# A minibinder against a bacterial 3D domain-containing protein

The target was a 3D domain-containing protein from Bacteria candidate phyla, possibly a single domain of it.

Target sequence: MVAVSNPAEPVSFKKLKVIITGYSSTSWQTDNTPFITASGKYVEDGFVANNMLPFGTRVRIPELYGDKIFVVEDRMNSKKGYYHIDVWFEDYHQAKDFGAKITYIEVLEG

Starting binder sequence: NEELEMIRQAAEFARERLRELIERLRRLLEDGDASPNEIRSVIENILFYIQVIIELEEAEEEAEQQ

All structures and effects on binding described here were computed, and none was tested by experiment.

Round 1. The binder mutations p.Glu3Asp and p.Phe48Val together ranked far worse than the starting design. On the binder's first helix, Glu3 had hydrogen-bonded to target Tyr83, whereas the shorter Asp found no lasting partner. On the second, Phe48 had covered target Met52, Leu53, Pro54 and Arg75, whereas Val only grazed Met52. The binder also shifted position. Both side chains probably lacked reach, but their shares of the damage could not be separated.

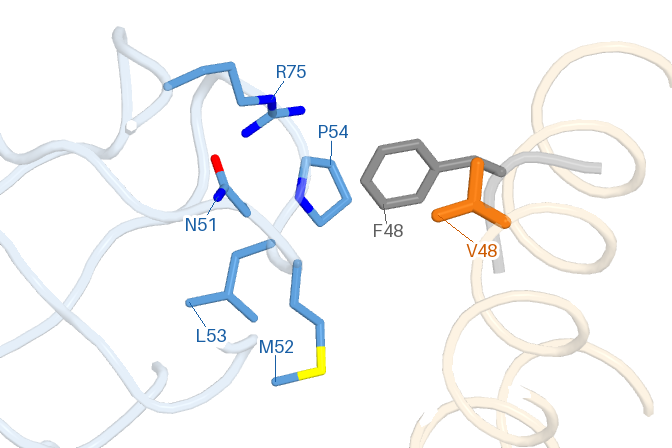
The p.Phe48Val site with target Asn51, Met52, Leu53, Pro54 and Arg75, showing the old side chain in gray, the new one in orange and the target's residues in blue. Throughout, dashed lines are the polar contacts of just the one model drawn; a bond that most other predictions lack is treated as absent in the text.

Round 2. The mutation p.Glu58Ile was predicted to be tolerated, with no real change in rank, and the starting design remained the running best. Neither Glu nor Ile at this second-helix position held a consistent contact with the target. The added hydrophobic surface apparently had nothing to be buried against.

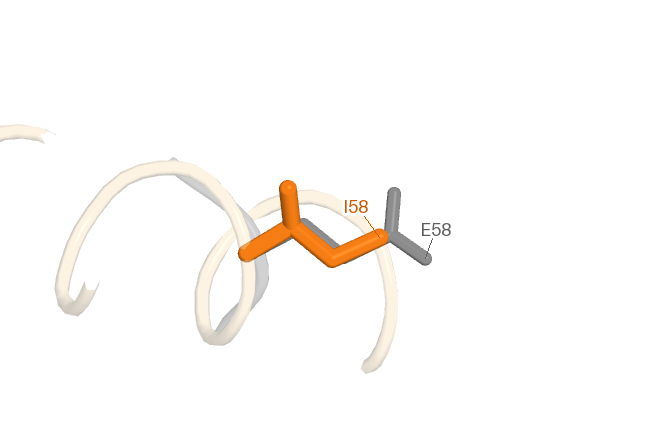
The p.Glu58Ile site, with no target residue near enough to be drawn.

Round 3. With p.Glu55Met the modelled interface improved, and this variant became the running best. Binder Glu55, on the second helix, had formed a salt bridge with target Lys79 while resting against Tyr82. Met gave up the charge and lay against both residues. Lysine has a long hydrocarbon stem, so a flexible nonpolar side chain beside that stem and the tyrosine ring may have been worth more than the ion pair.

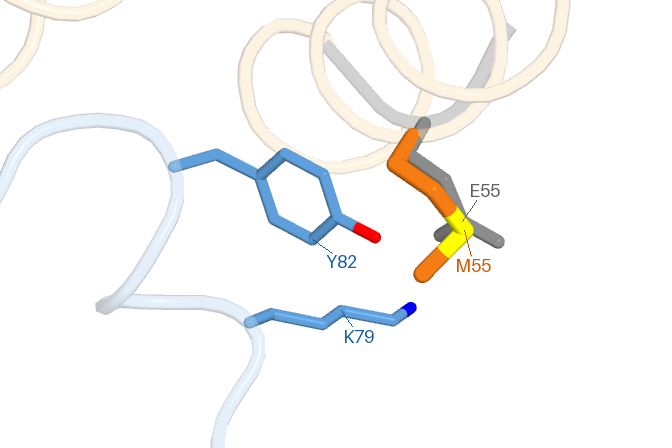
The p.Glu55Met site with target Lys79 and Tyr82.

Round 4. Combining p.Glu5Asp with p.Ile7Met left the ranking essentially unchanged, and neither was kept. Binder position 5 stayed out of regular contact, and Met7 leaned on target Tyr83 as Ile7 had. Nearby, binder Glu3 lost its hydrogen bond to Tyr83 but came to touch target Ile19. The pair seemed to exchange one arrangement of the first helix's contacts for an equivalent one.

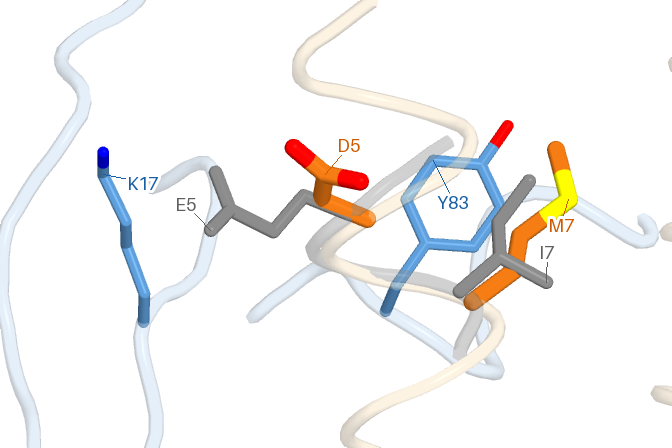
The p.Ile7Met and p.Glu5Asp sites with target Lys17 and Tyr83.

Round 5. Predicted binding was about the same after p.Arg17Lys, so the running best retained Arg. On the binder's first helix, Arg17 had only brushed target Glu109, while Lys formed a salt bridge with it. The new contact brought no evident benefit, perhaps because an ion pair exposed to water gains little over the hydration it replaces.

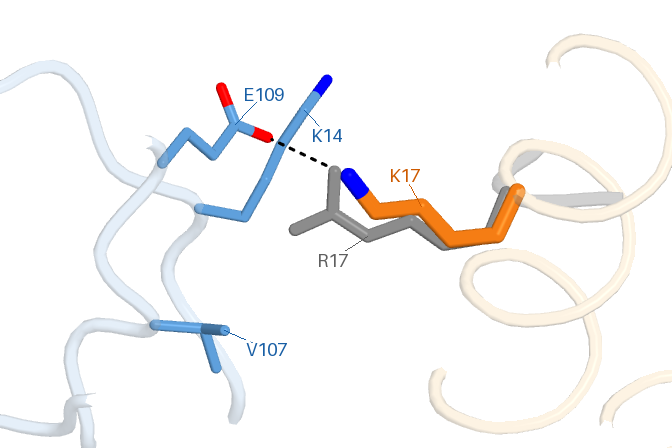
The p.Arg17Lys site with target Lys14, Val107 and Glu109.

Round 6. The mutation p.Glu3Gln ranked worse and was dropped. In the running best, binder Glu3 made a salt bridge with target Lys80 in addition to hydrogen-bonding and packing with Tyr83. Gln, of similar size but neutral, preserved the interactions with Tyr83 and lost the bridge. This suggested that the negative charge itself contributed here.

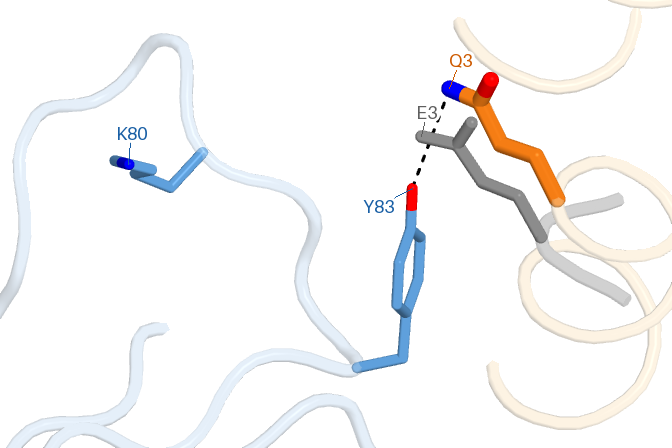
The p.Glu3Gln site with target Lys80 and Tyr83.

Round 7. The modelled interface deteriorated with p.Gln9Tyr, and the mutation was not retained. Gln9, on the binder's first helix, had lain against the target strand at Leu16 and Lys17 and hydrogen-bonded to the backbone of Lys17. Tyr kept only the packing against Lys17. An amide suits the exposed backbone of a strand, and the rigid ring presumably could not place its hydroxyl to do the same job.

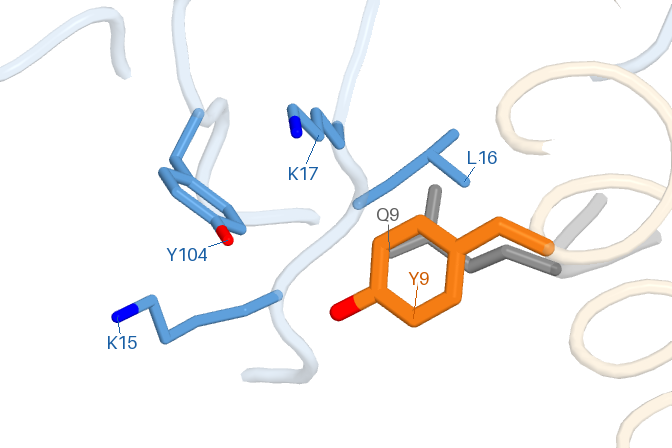
The p.Gln9Tyr site with target Lys15, Leu16, Lys17 and Tyr104.

Round 8. The pair p.Tyr49Phe and p.Glu62Arg was predicted to be severely damaging, leaving the running best as it was. No reliable bound arrangement emerged. Beforehand, binder Tyr49 had rested on target Pro54, and binder Glu62 had paired with target Lys79. Placing a positive Arg near that lysine was a plausible cause, but the loss of the tyrosine hydroxyl could also have mattered, and neither change was tested alone.

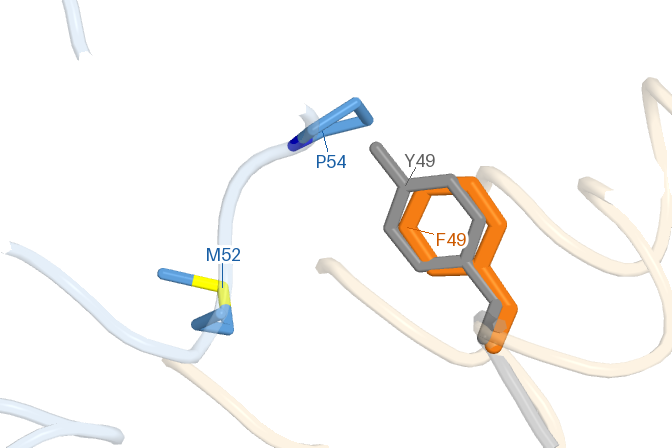
The p.Tyr49Phe site, overlaid on the earlier design's pose, with target Met52 and Pro54.

Round 9. After p.Val52Leu the design ranked far worse and was set aside. Binder Val52, on the second helix, had fitted against target Met52 and Tyr82, but with Leu the binder could no longer be placed with confidence. Since both residues are hydrophobic, size or shape was the likelier problem: the longer side chain may have crowded a closely fitted spot.

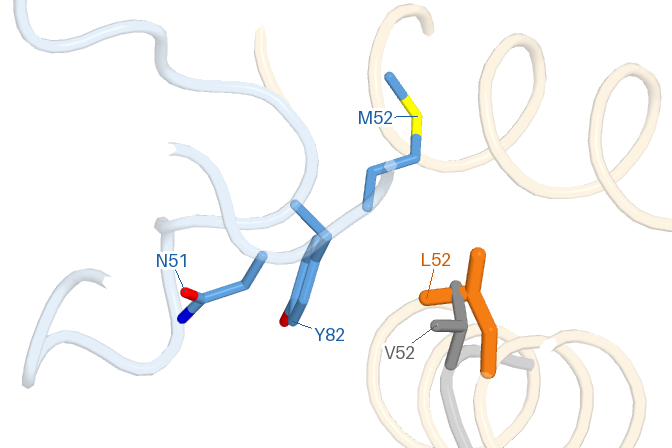
The p.Val52Leu site with target Asn51, Met52 and Tyr82.

Round 10. Predicted binding was much weaker with p.Met6Asp, which was discarded. Met6, on the binder's first helix, had spanned target Lys17, Val18, Ile19 and Ile102, a largely nonpolar stretch of strand surface. The Asp variant had no dependable docking position. A short carboxylate would cover little of this patch and would be costly to strip of water, which probably explained the loss.

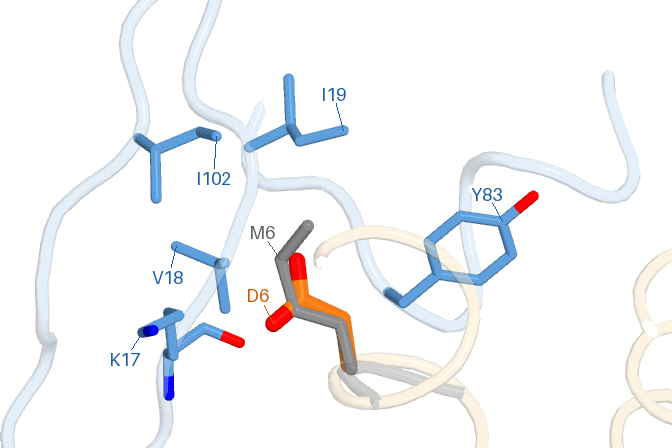
The p.Met6Asp site, overlaid on the earlier design's pose, with target Lys17, Val18, Ile19, Tyr83 and Ile102.

Round 11. The mutation p.Phe13Asn ranked far below the running best and was rejected. Binder Phe13 had linked the target's strand residues Lys14 and Leu16 with its loop residues Met52 and Leu53. With Asn, the modelled complex became uncertain. A small polar amide seemed a poor substitute for a broad ring on this mostly hydrophobic surface.

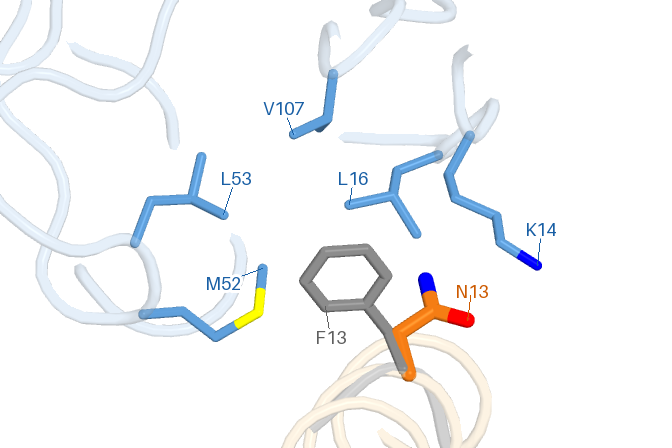
The p.Phe13Asn site, overlaid on the earlier design's pose, with target Lys14, Leu16, Met52, Leu53 and Val107.

Round 12. Together, p.Phe13Tyr and p.Ser41Glu were predicted to be tolerated without advantage, and the running best stood. Binder Tyr13 reproduced the contacts of Phe with target Lys14, Leu16, Met52 and Leu53, while binder position 41 had no persistent partner as either Ser or Glu. Set beside the Asn result, this implied that position 13 depended on a large ring and could accommodate an added hydroxyl.

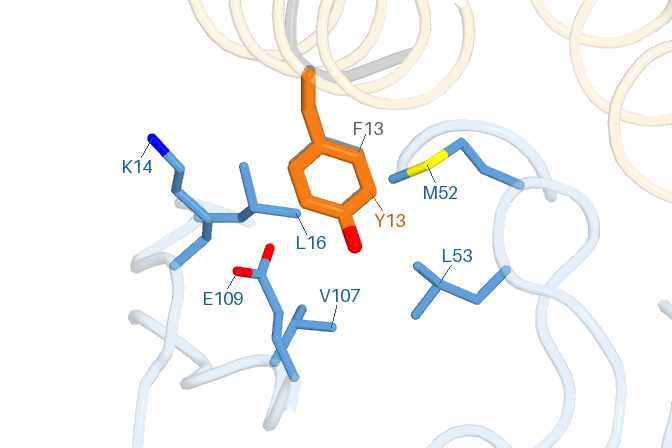
The p.Phe13Tyr site with target Lys14, Leu16, Met52, Leu53, Val107 and Glu109.

Round 13. The modelled interface deteriorated sharply with p.Tyr49Gly, so Tyr stayed. Gly offered nothing to replace the ring that had lain on target Pro54. Binder Asn45 now touched Pro54 and binder Arg17 met target Leu53, but binder Glu20 came close to the similarly charged target Glu109. Lost packing and this repulsion may both have contributed, as may the tendency of glycine to loosen a helix.

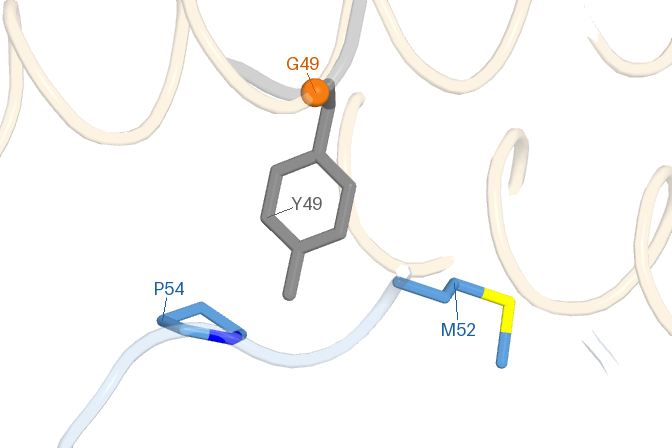
The p.Tyr49Gly site with target Met52 and Pro54.

Round 14. The mutation p.Ala10Asn was predicted to be highly damaging and was not carried forward. Ala10, on the binder's first helix, had sat against target Met52, and the Asn variant yielded no trustworthy bound structure. The amide would probably have been enclosed in nonpolar surroundings without good hydrogen-bond partners. Asn also favors helices less than Ala does.

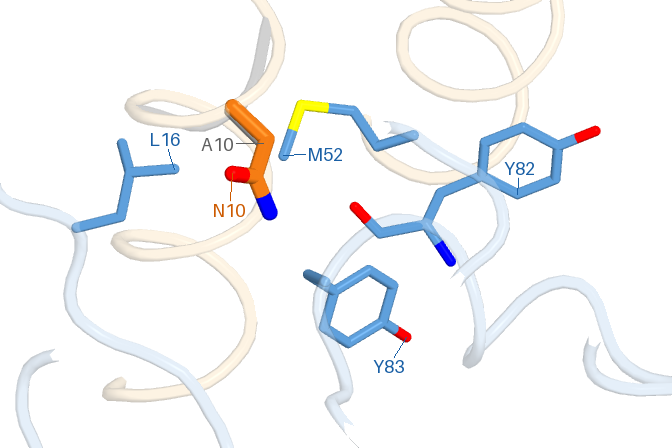
The p.Ala10Asn site, overlaid on the earlier design's pose, with target Leu16, Met52, Tyr82 and Tyr83.

Round 15. Predicted binding was stronger with p.Met6Ile, which joined p.Glu55Met in a new running best. Ile kept the contacts of Met with target Lys17, Val18, Ile19 and Ile102 and also reached Tyr83. Elsewhere, binder Leu56 gained contact with target Met52, while binder Gln9 no longer packed against Lys17. Unlike Asp, Ile preserved the hydrophobic character of the position, and its compact branched shape appeared to fit the patch better than Met.

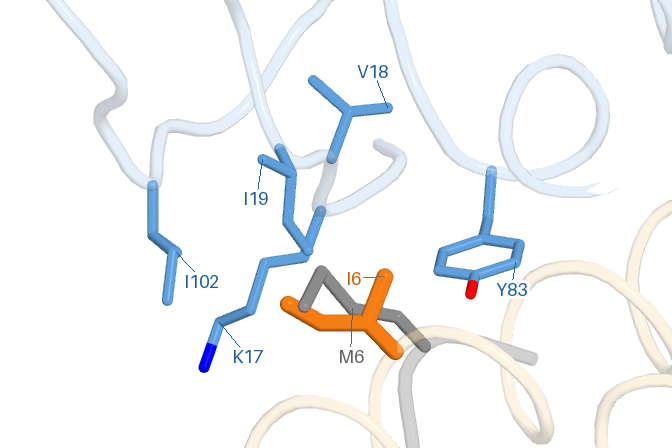
The p.Met6Ile site with target Lys17, Val18, Ile19, Tyr83 and Ile102.

Round 16. With p.Gln51Glu the design ranked level with the running best, and the mutation was not adopted. Gln51, on the binder's second helix, had no regular contact with the target, and Glu only skimmed target Tyr82. The position seemed too peripheral for the added charge to matter.

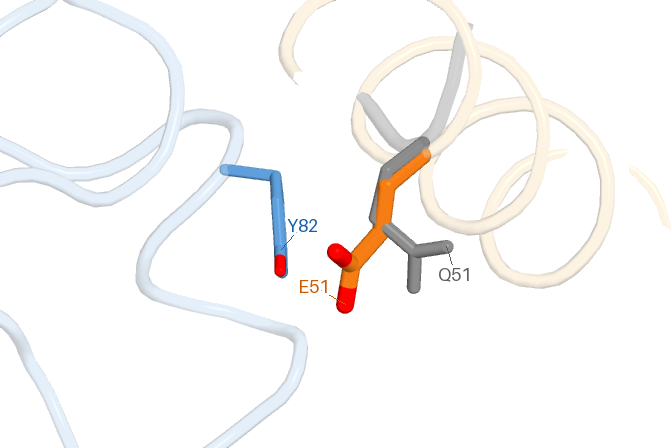
The p.Gln51Glu site with target Tyr82.

Round 17. The combination of p.Ala10Ile and p.Val52Ala was predicted to be advantageous, and both entered the running best. Binder Ala10 had by then only lightly touched target Leu16, Met52, Tyr82 and Tyr83, whereas Ile settled against Met52 and Tyr83. Binder Ala52 kept Val's contacts with target Met52 and Tyr82. Binder Gln9 regained its packing against target Lys17, although binder Phe13, Glu20 and Leu56 lost contacts with target Val107, Lys14 and Met52, respectively. Enlarging one side chain while trimming another may have improved the fit around target Met52, but neither mutation could be credited alone.

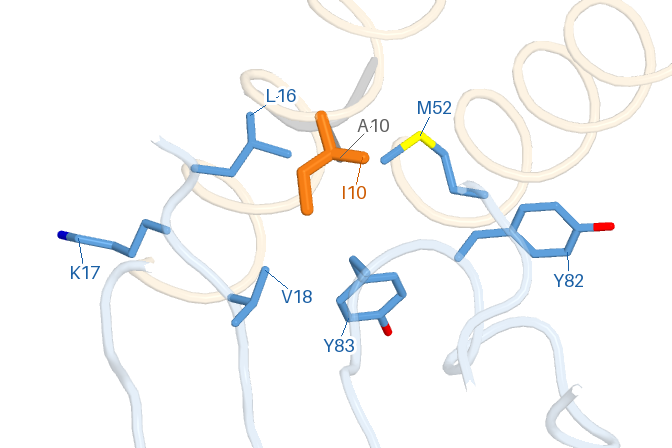
The p.Ala10Ile site with target Leu16, Lys17, Val18, Met52, Tyr82 and Tyr83.

The best design overall carried p.Met6Ile, p.Ala10Ile, p.Val52Ala and p.Glu55Met. It ranked far better than the starting design, and its interface was predicted with confidence.

Final binder sequence: NEELEIIRQIAEFARERLRELIERLRRLLEDGDASPNEIRSVIENILFYIQAIIMLEEAEEEAEQQ

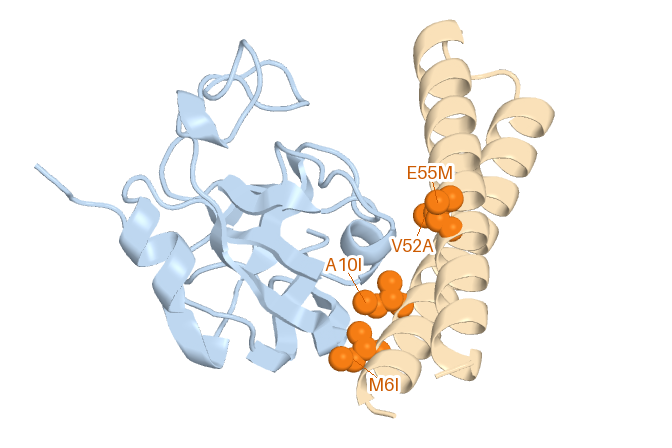
The whole final complex, with the target in pale blue, the binder in pale orange and the side chains that differ from the start as orange spheres.

For this target, the predictions favored hydrophobic coverage of the strand surface around Leu16 to Ile19, the loop from Met52 to Pro54, and the rings of Tyr82 and Tyr83. On the binder's first helix, that meant a branched nonpolar residue at position 6 and an aromatic ring at 13. On the second, it meant Tyr49 against target Pro54 and Met55 against target Lys79 and Tyr82. Binder Phe48 also covered the loop, though its importance was never isolated. Binder positions 10 and 52 did best as a larger Ile paired with a small Ala.

Among polar contacts, the predictions favored binder Gln9 bonded to the target backbone at Lys17 and a negative charge at binder position 3. Binder Glu62 remained paired with target Lys79, and its reversal belonged to a strongly disfavored pair of mutations. Salt bridges were not valuable everywhere, however: gaining one at position 17 changed little, and trading one for packing at 55 helped.

The predictions argued against small polar or charged residues at binder positions 6, 10 and 13, a bulky ring at 9, removal of the side chain at 49, and Leu at 52. Changes to side chains with little or no target contact at the time made little difference.